The target is an antirestriction protein from an unclassified Duganella, possibly just one domain of it. The site is largely helical, with a hydrophobic patch beside several charged and polar side chains.

Target sequence: MTTLGQTDANGKLDGGRITSTLLTPAARLQALPRHFGPLFTTVENCVYDTMRHLCAAYRGDFWDFYELSNGGFYMVPTGTDHYRLFCPGNGYEGTLSAEATGLAVCAMAYSQLSFWPDGGRIAEDYYRLRDYIATHAAVRQLYDVLD

Starting minibinder, 69 residues: KTALGPLELYAEGESKTNQKVADFLNGVVDRVKSGEKLKSADKLIKGLAKHTGDVSSDIKIIFKELVKQ

Predicted structure:
Amino acid sequence: MTTLGQTDANGKLDGGRITSTLLTPAARLQALPRHFGPLFTTVENCVYDTMRHLCAAYRGDFWDFYELSNGGFYMVPTGTDHYRLFCPGNGYEGTLSAEATGLAVCAMAYSQLSFWPDGGRIAEDYYRLRDYIATHAAVRQLYDVLD
Amino acid sequence: KTALGPLELYAEGESKTNQKVADFLNGVVDRVKSGEKLKSADKLIKGLAKHTGDVSSDIKIIFKELVKQ
């Protein structure tokens, strides 16, 4: 059993284990307003716009919502198991799982919006998401996308 | 109705950045408040999609709940 604050031999999981929970249809209706306040529709739309820019095949999907045990939040597209992304800004091109795609897209969206007026709540969620990414099995790919 | 409150929050949020979406959502709110029985979540979703590239997944849930009444 790994306790909070321990690392494995490779330095992963420093700061403890952050868990992710899929939200039910009822619980998810409160999540975006709770995390982002008045900007919650802007955050959701920015996530979708970011996905559309990075994935040429994306035509809109239903997205699952997840809460992180550290208080963070992210969304995952459910249209397929993997997505081909191209990031013009850093030249990244590759294929990620749906969850890794959601993490990357949300991190990009939160980062952009954190500079807006009243963006402090978005910045808080960005750092919580970043802490989860740092412990994720796909951390290498995620850092390549986000570089 | 329990799904109406969340829809009103979406309409308020969208009024800051996409007034056509906000107007569509407020139109649905008004129809429900007047006692109209909504018949098809799919038609509502298609109508909203005319004004946005992606329809919110939560709005899809809300429309389905409102049609159930």

All the structures here are modeled, and the effects on binding are estimates that have not been tested at the bench.

The binder's helix 1 lies across target P33, F40, T41, E44 and N45. A binder loop passes over target Y48 and R52, and helix 4 meets target R28, L29, F62, W63 and F65. Swaps always refer to the binder. Each mutant is made from and compared with the template, meaning the best design so far.

In the L9Y/E14K mutant, predicted binding is much weaker than in the template. Binder L9 normally rests on target P33 and F40, while binder E14 lies against target T41 and hydrogen bonds to N45. The mutant cannot be placed reliably on the target, so there is no telling whether the added bulk or the reversed charge is responsible.

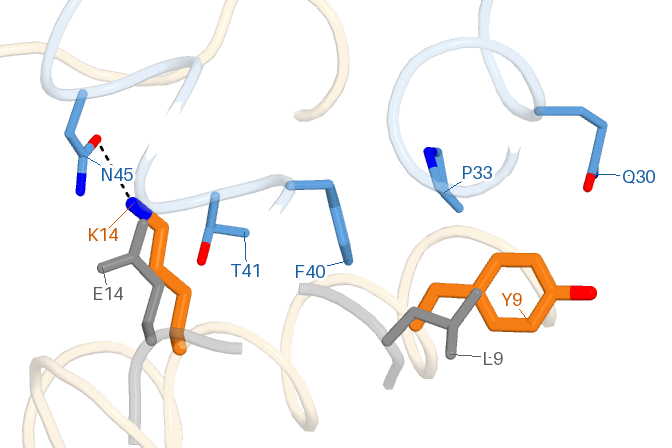
L9Y/E14K near target P33, F40, T41 and N45, with old side chains gray, new ones orange and target residues blue. Throughout, dashed lines are the polar contacts of just the one model drawn; the text counts only contacts that most of the models share.

Per the model, P6E/E14K probably lowers affinity sharply. The contacts don't explain this: E6 touches target L29 more than proline did, and K14 keeps the contacts with target T41 and N45. The shared E14K is suspect, though a carboxylate beside a leucine could also be costly.

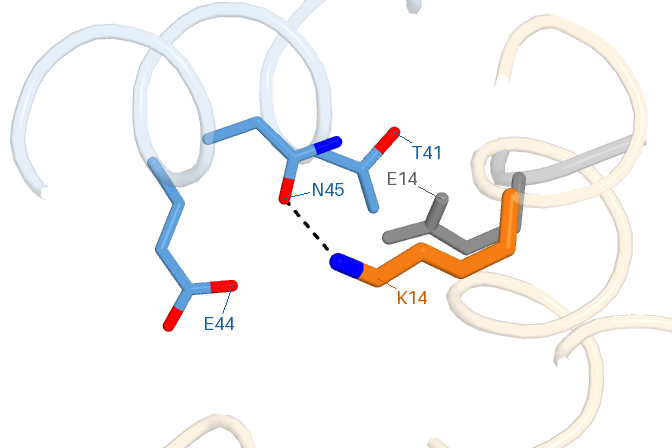
E14K beside target T41, E44 and N45.

With Y10F/I61F, the binder is predicted to grip far worse. Binder Y10 covers target F40 and T41 and hydrogen bonds to E44, and binder I61 nestles among target R28, L29 and F62. Phenylalanine removes a hydroxyl at 10 and adds bulk at 61, but no dependable complex emerges to show which matters.

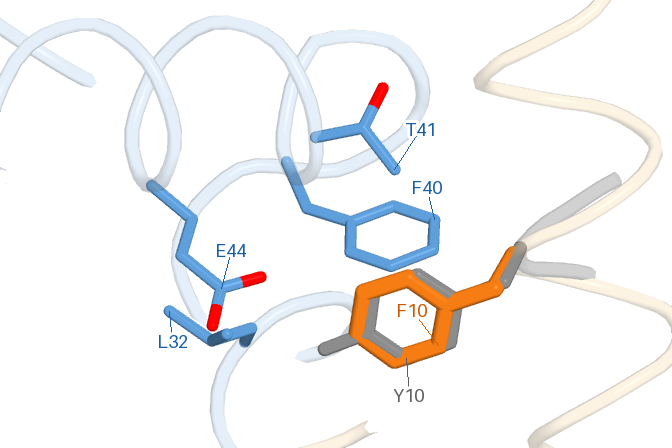
Y10F among target L32, F40, T41 and E44.

G53D/S56T likely makes a much poorer binder than the template. The backbone hydrogen bond from binder G53 to target R52 disappears, and the aspartate only grazes that arginine. T56 leans on target E44 and Y48 but lacks the serine's hydrogen bond to E44, and binder D54 loses its bond to target Y58. The loop seems to have traded specific polar bonds for mere proximity.

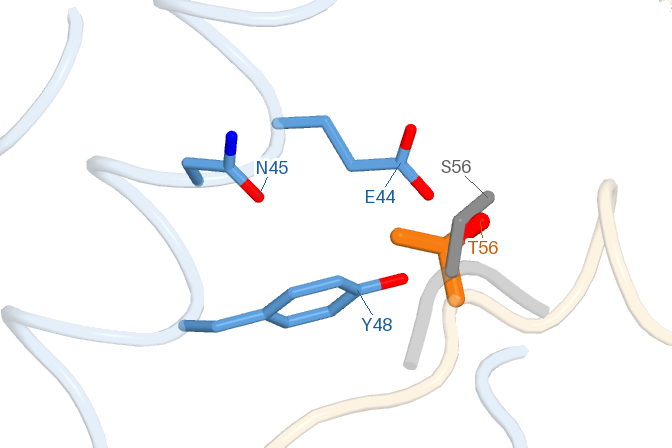
S56T next to target E44, N45 and Y48.

Given P6M/Y10T, predicted binding drops steeply. M6 spreads over target L29, Q30, P33 and F40, but T10 reaches only T41, giving up the tyrosine's hold on F40 and E44. Binder G13 and E14 also lose touch with target T41. Extra coverage at 6 apparently cannot make up for a weakened middle of helix 1.

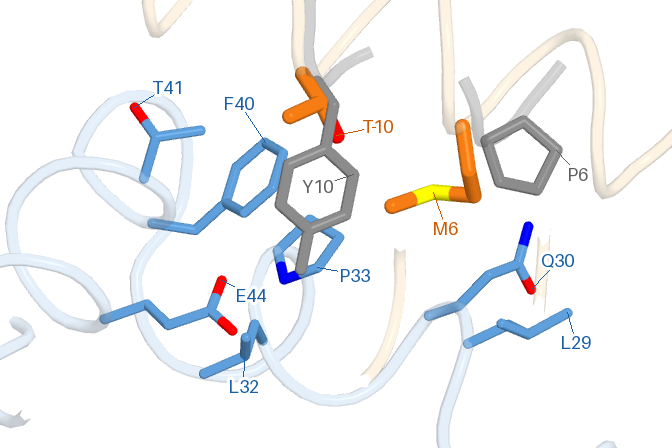
P6M/Y10T with target L29, Q30, P33, F40, T41 and E44.

Under G53K/K68A, the modeled interaction is favored, and this mutant becomes the template. K53 lies along target R52 in place of glycine's backbone bond, and binder S57 gains a hydrogen bond to target Y48. Binder D54, however, loses its bond to target Y58 and ends up near the like-charged D49. Position 68 has no lasting contact either way. A reseated loop may account for the gain, but neither swap is tested alone.

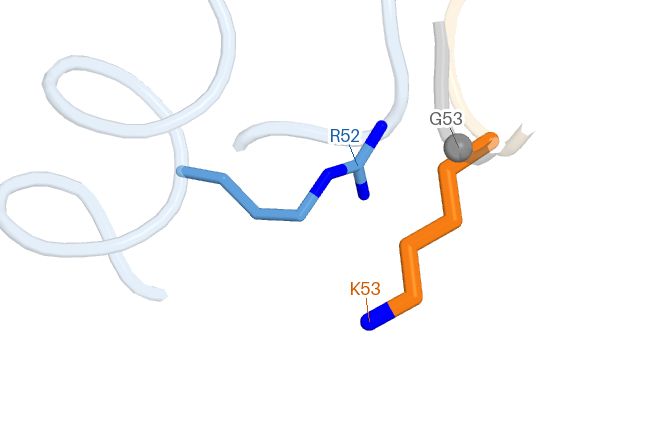
G53K alongside target R52.

In the E14G/S56N mutant, binding is expected to be far weaker than in the template. N56 still hydrogen bonds to target E44, whereas G14 loses the bond to target N45 and hardly reaches T41. That points toward position 14, where glycine could also loosen the helix, although the larger residue at 56 may contribute.

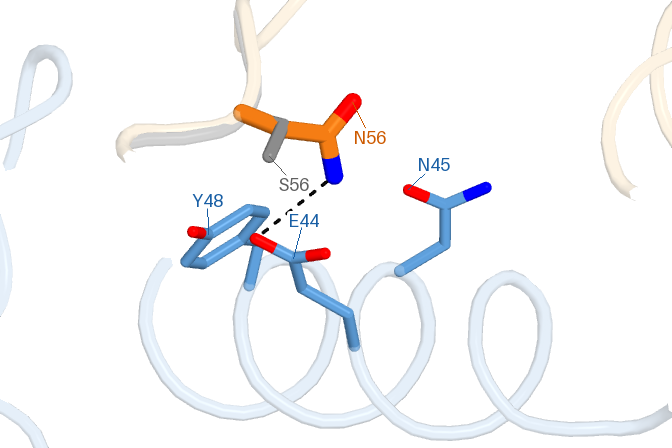
S56N near target E44, N45 and Y48.

According to the model, L9W/Y10F probably leaves affinity about where it is, so the template stays. W9 keeps target P33 and F40 and adds Q30. F10 holds F40 and T41 without the hydrogen bond to E44, and binder D58 loses some packing against target R28. So position 9 has room for a big ring, and the Y10 hydroxyl is dispensable in this pairing. That makes I61F the likelier problem in Y10F/I61F.

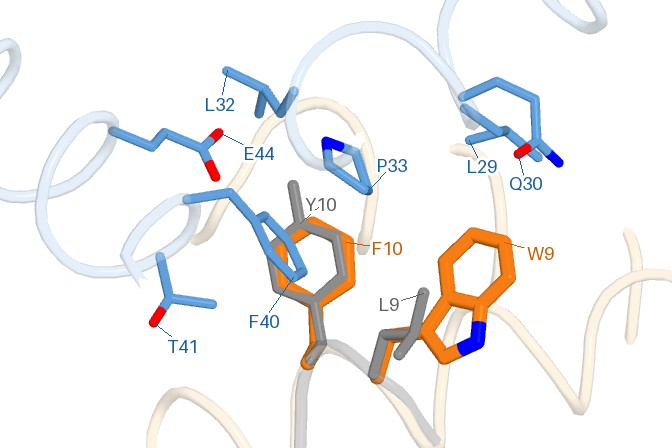
L9W/Y10F against target Q30, P33, F40, T41 and E44.

With P6I/T52I, the binder is predicted to grip better, and both swaps go into the template. I6 rests on target L29, as proline does by this stage, and I52 just brushes target N45, where threonine had no regular contact. Binder G13 and E14 actually give up contacts with target T41. The interface offers little explanation, though replacing a proline might steady helix 1.

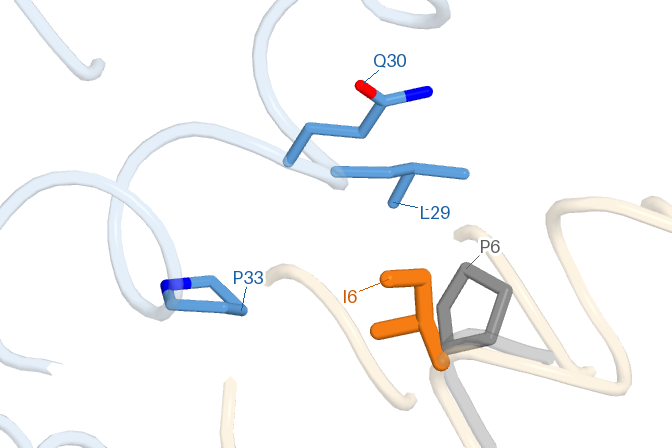
P6I near target L29, Q30 and P33.

E14P/D54A is likely a far poorer binder than the template. It replaces the glutamate that bonds to target N45, along with the aspartate that lies on target Y48 and forms a salt bridge with R52. The model finds no convincing bound arrangement. Proline within a helix and the removal of an ion pair are both plausible causes.

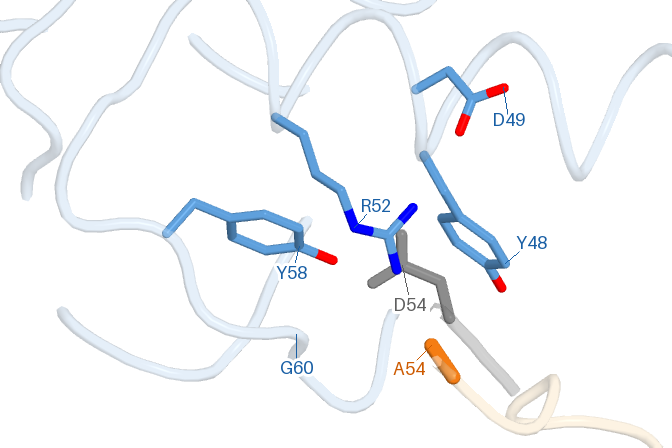
D54A with target Y48, D49, R52, Y58 and G60.

Given Y10T/D54Y, computed binding falls heavily. T10 again touches only target T41. Y54 spreads over target R52, Y58, R59 and G60 but forfeits the salt bridge, and binder K53 now sits near the like-charged R52. Binder L9, S57 and D58 also lose contacts with target P33, Y48 and R28 respectively, suggesting that the disturbance runs across the interface.

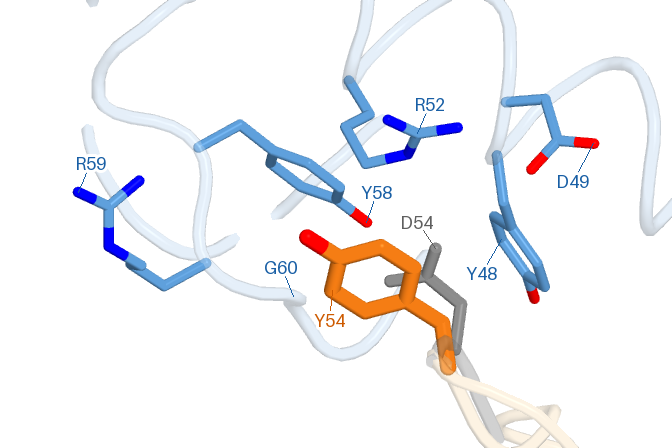
D54Y with target Y48, R52, Y58, R59 and G60.

Under I52L/D58N, the predicted interaction is essentially unaffected, and the template is kept. L52 has no persistent target contact. N58 replaces the salt bridge to target R28 with hydrogen bonds to that residue's side chain and backbone, while staying against L29 and F65. A small polar group at 58 seems sufficient even without a charge.

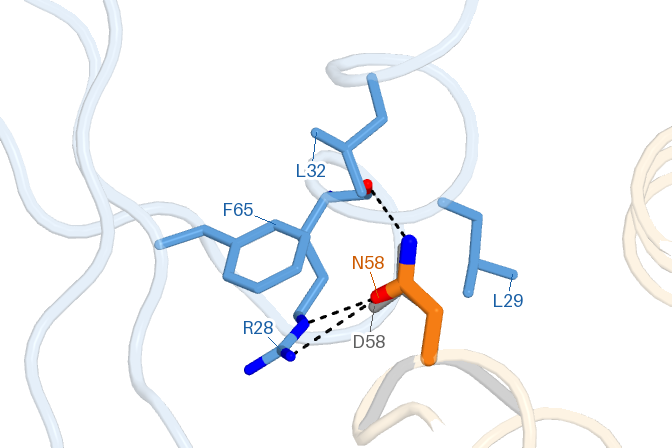
D58N among target R28, L29, L32 and F65.

In the L9M/I61V mutant, modeled binding is about as strong as in the template, and neither swap is carried forward. M9 covers target P33 and F40 just as leucine does. V61 retains target R28, L29 and F62 and adds P25, while binder T2 picks up target Q30. Conservative hydrophobic swaps appear to fit, but the extra contacts bring no clear benefit.

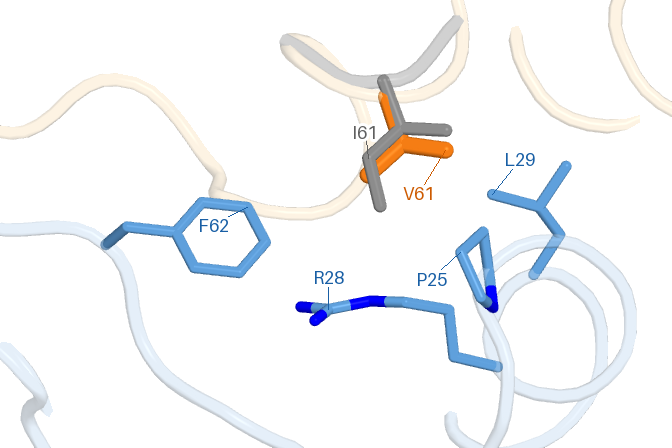
I61V among target P25, R28, L29 and F62.

The model suggests that D58L/I62V lowers affinity greatly. L58 abandons target R28 and settles against L29, L32, F40 and F65, with a backbone bond to E44. Binder V62 scarcely reaches target L29, and binder I61 shifts from L29 toward P25. Binder L9 loses target P33 too. Helix 4 may be pulled out of position once its polar link is gone, though the shorter residue at 62 could share the blame.

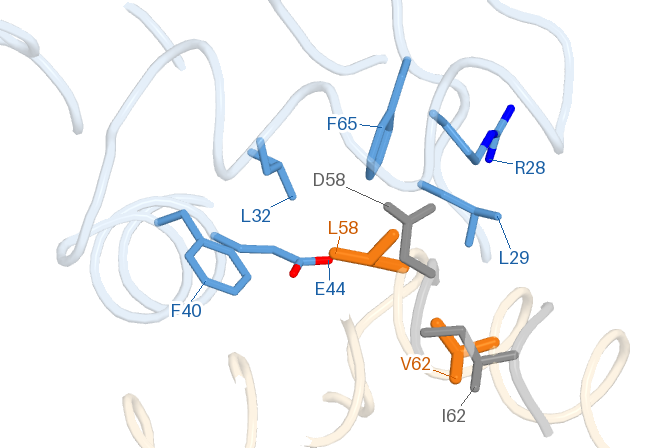
D58L/I62V with target R28, L29, L32, F40, E44 and F65.

With D58F/K60R, the expected grip is much worse. Binder K60 only skims target D61 and F62, and arginine preserves its charge, so the phenylalanine is the more drastic change. The binding mode is too uncertain to read, but the result fits position 58 needing a polar partner for target R28.

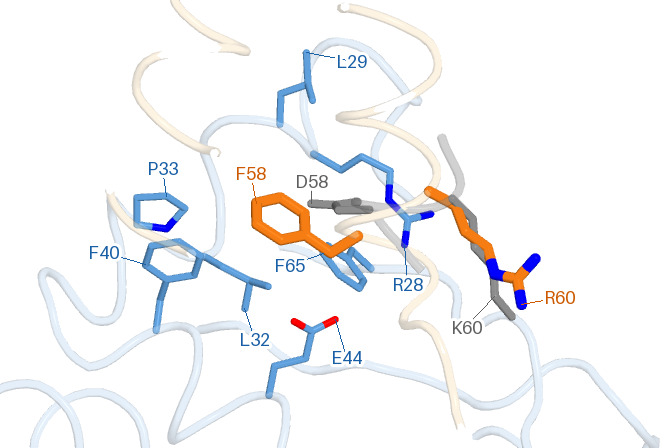
D58F/K60R with target R28, L29, L32, F40 and F65.

L9V/S57L likely gives a much poorer binder than the template. Valine shortens the side chain facing target P33 and F40. Leucine replaces a serine that tucks against target F62, bonding to the W63 backbone and, through its own backbone, to Y48. No trustworthy complex is obtained. Crowding that small polar spot is my guess, but too little reach at 9 is also possible.

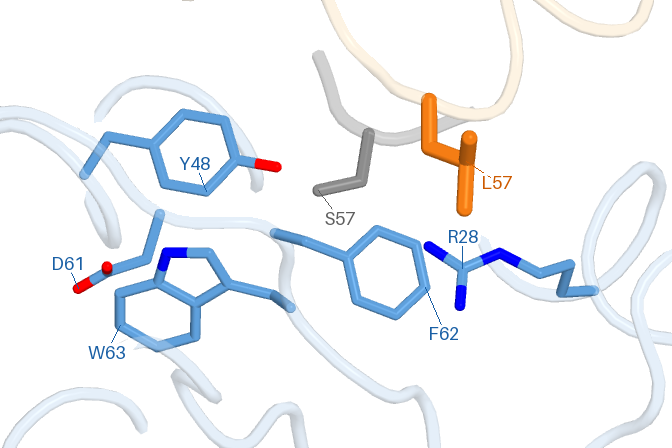
S57L near target Y48, D61, F62 and W63.

Given E14A/D54Y, predicted binding drops a long way. A14 no longer engages the target, so the bond to N45 is gone. Y54 contacts target Y48, R52, Y58 and G60, but once more the salt bridge is lost and binder K53 is left near target R52. The aspartate may be balancing those positive charges, which a tyrosine ring cannot do.

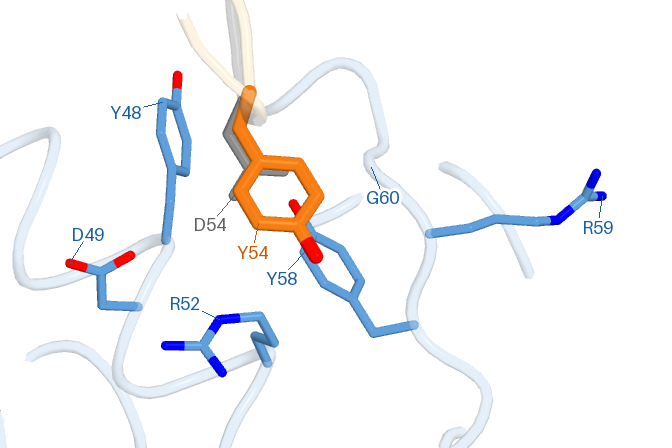
D54Y beside target Y48, R52, Y58 and G60.

Under I6Y/G13A, the modeled interaction is disfavored. Y6 extends from target L29 to P33 and F40, A13 presses on F40 and T41, and binder E14 gains a hydrogen bond to T41. Yet binder Y10 loses its bond to target E44, and binder I61 comes off target L29. Added bulk under helix 1 may shift the binder enough to cost more than it gains.

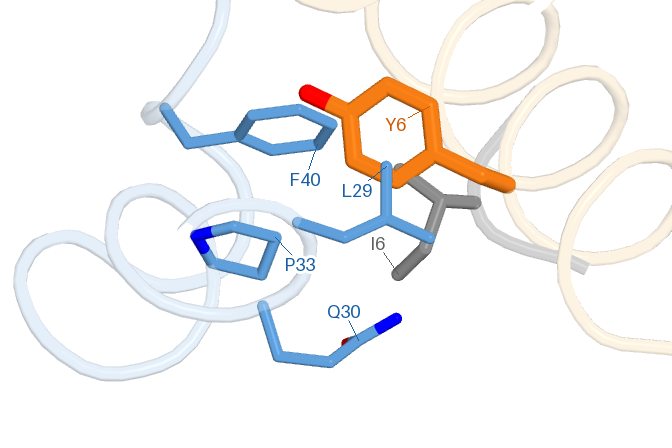
I6Y over target L29, Q30, P33 and F40.

In the Y10R/I52L mutant, predicted binding is weaker than in the template. R10 keeps target F40 and T41 and forms a salt bridge with E44, while L52 stays clear of the target. Binder E14 regains target T41, but binder L9 loses P33. Since I52L was tolerated alongside D58N, arginine is the likelier cause: an ion pair seems an incomplete substitute for an aromatic ring here.

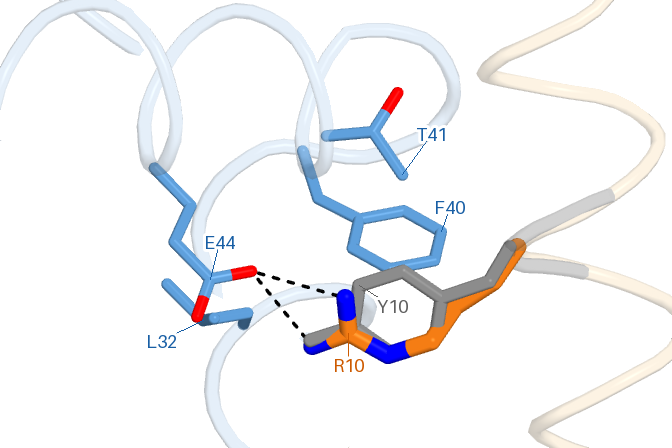
Y10R among target L32, F40, T41 and E44.

The best design overall carries P6I/T52I/G53K/K68A. It is predicted to bind far better than the starting design, with a confidently modeled interface.

Final sequence: KTALGILELYAEGESKTNQKVADFLNGVVDRVKSGEKLKSADKLIKGLAKHIKDVSSDIKIIFKELVAQ

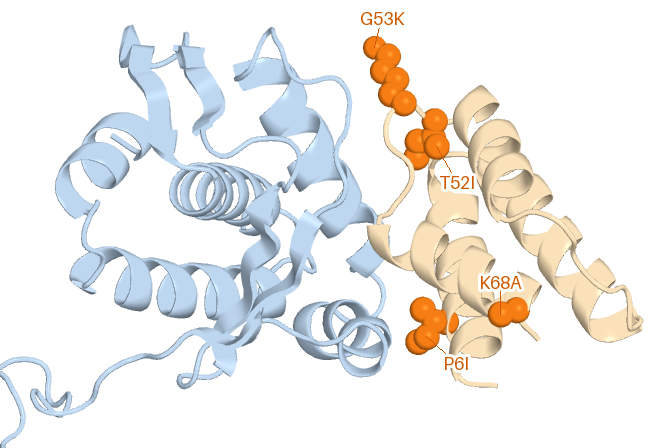
The final complex, with the target pale blue, the binder pale orange and side chains that differ from the start as orange spheres.

The swaps all came in pairs, so preferences at single positions are inferences. On helix 1, the predictions favor hydrophobic cover for target L29, P33 and F40: isoleucine at binder 6, leucine, methionine or tryptophan at 9, and an aromatic ring at 10. Glycine at 13 and glutamate at 14, facing target T41 and N45, are best left alone.

In the binder's loop, they favor lysine at 53 with aspartate at 54 against target R52, and serine at 56 for target E44, with isoleucine or leucine at the peripheral position 52. On helix 4, they favor serine at 57 for the target W63 backbone, aspartate or asparagine at 58 for target R28, and aliphatic residues against target L29: isoleucine or valine at 61 and isoleucine at 62.

The things to avoid are shrinking binder position 10, removing the acids at 14 and 54, putting a large ring at 61, and replacing the small polar residues at 57 and 58 with hydrophobic bulk. In these models, covering more of the target does not pay when it displaces the existing contacts.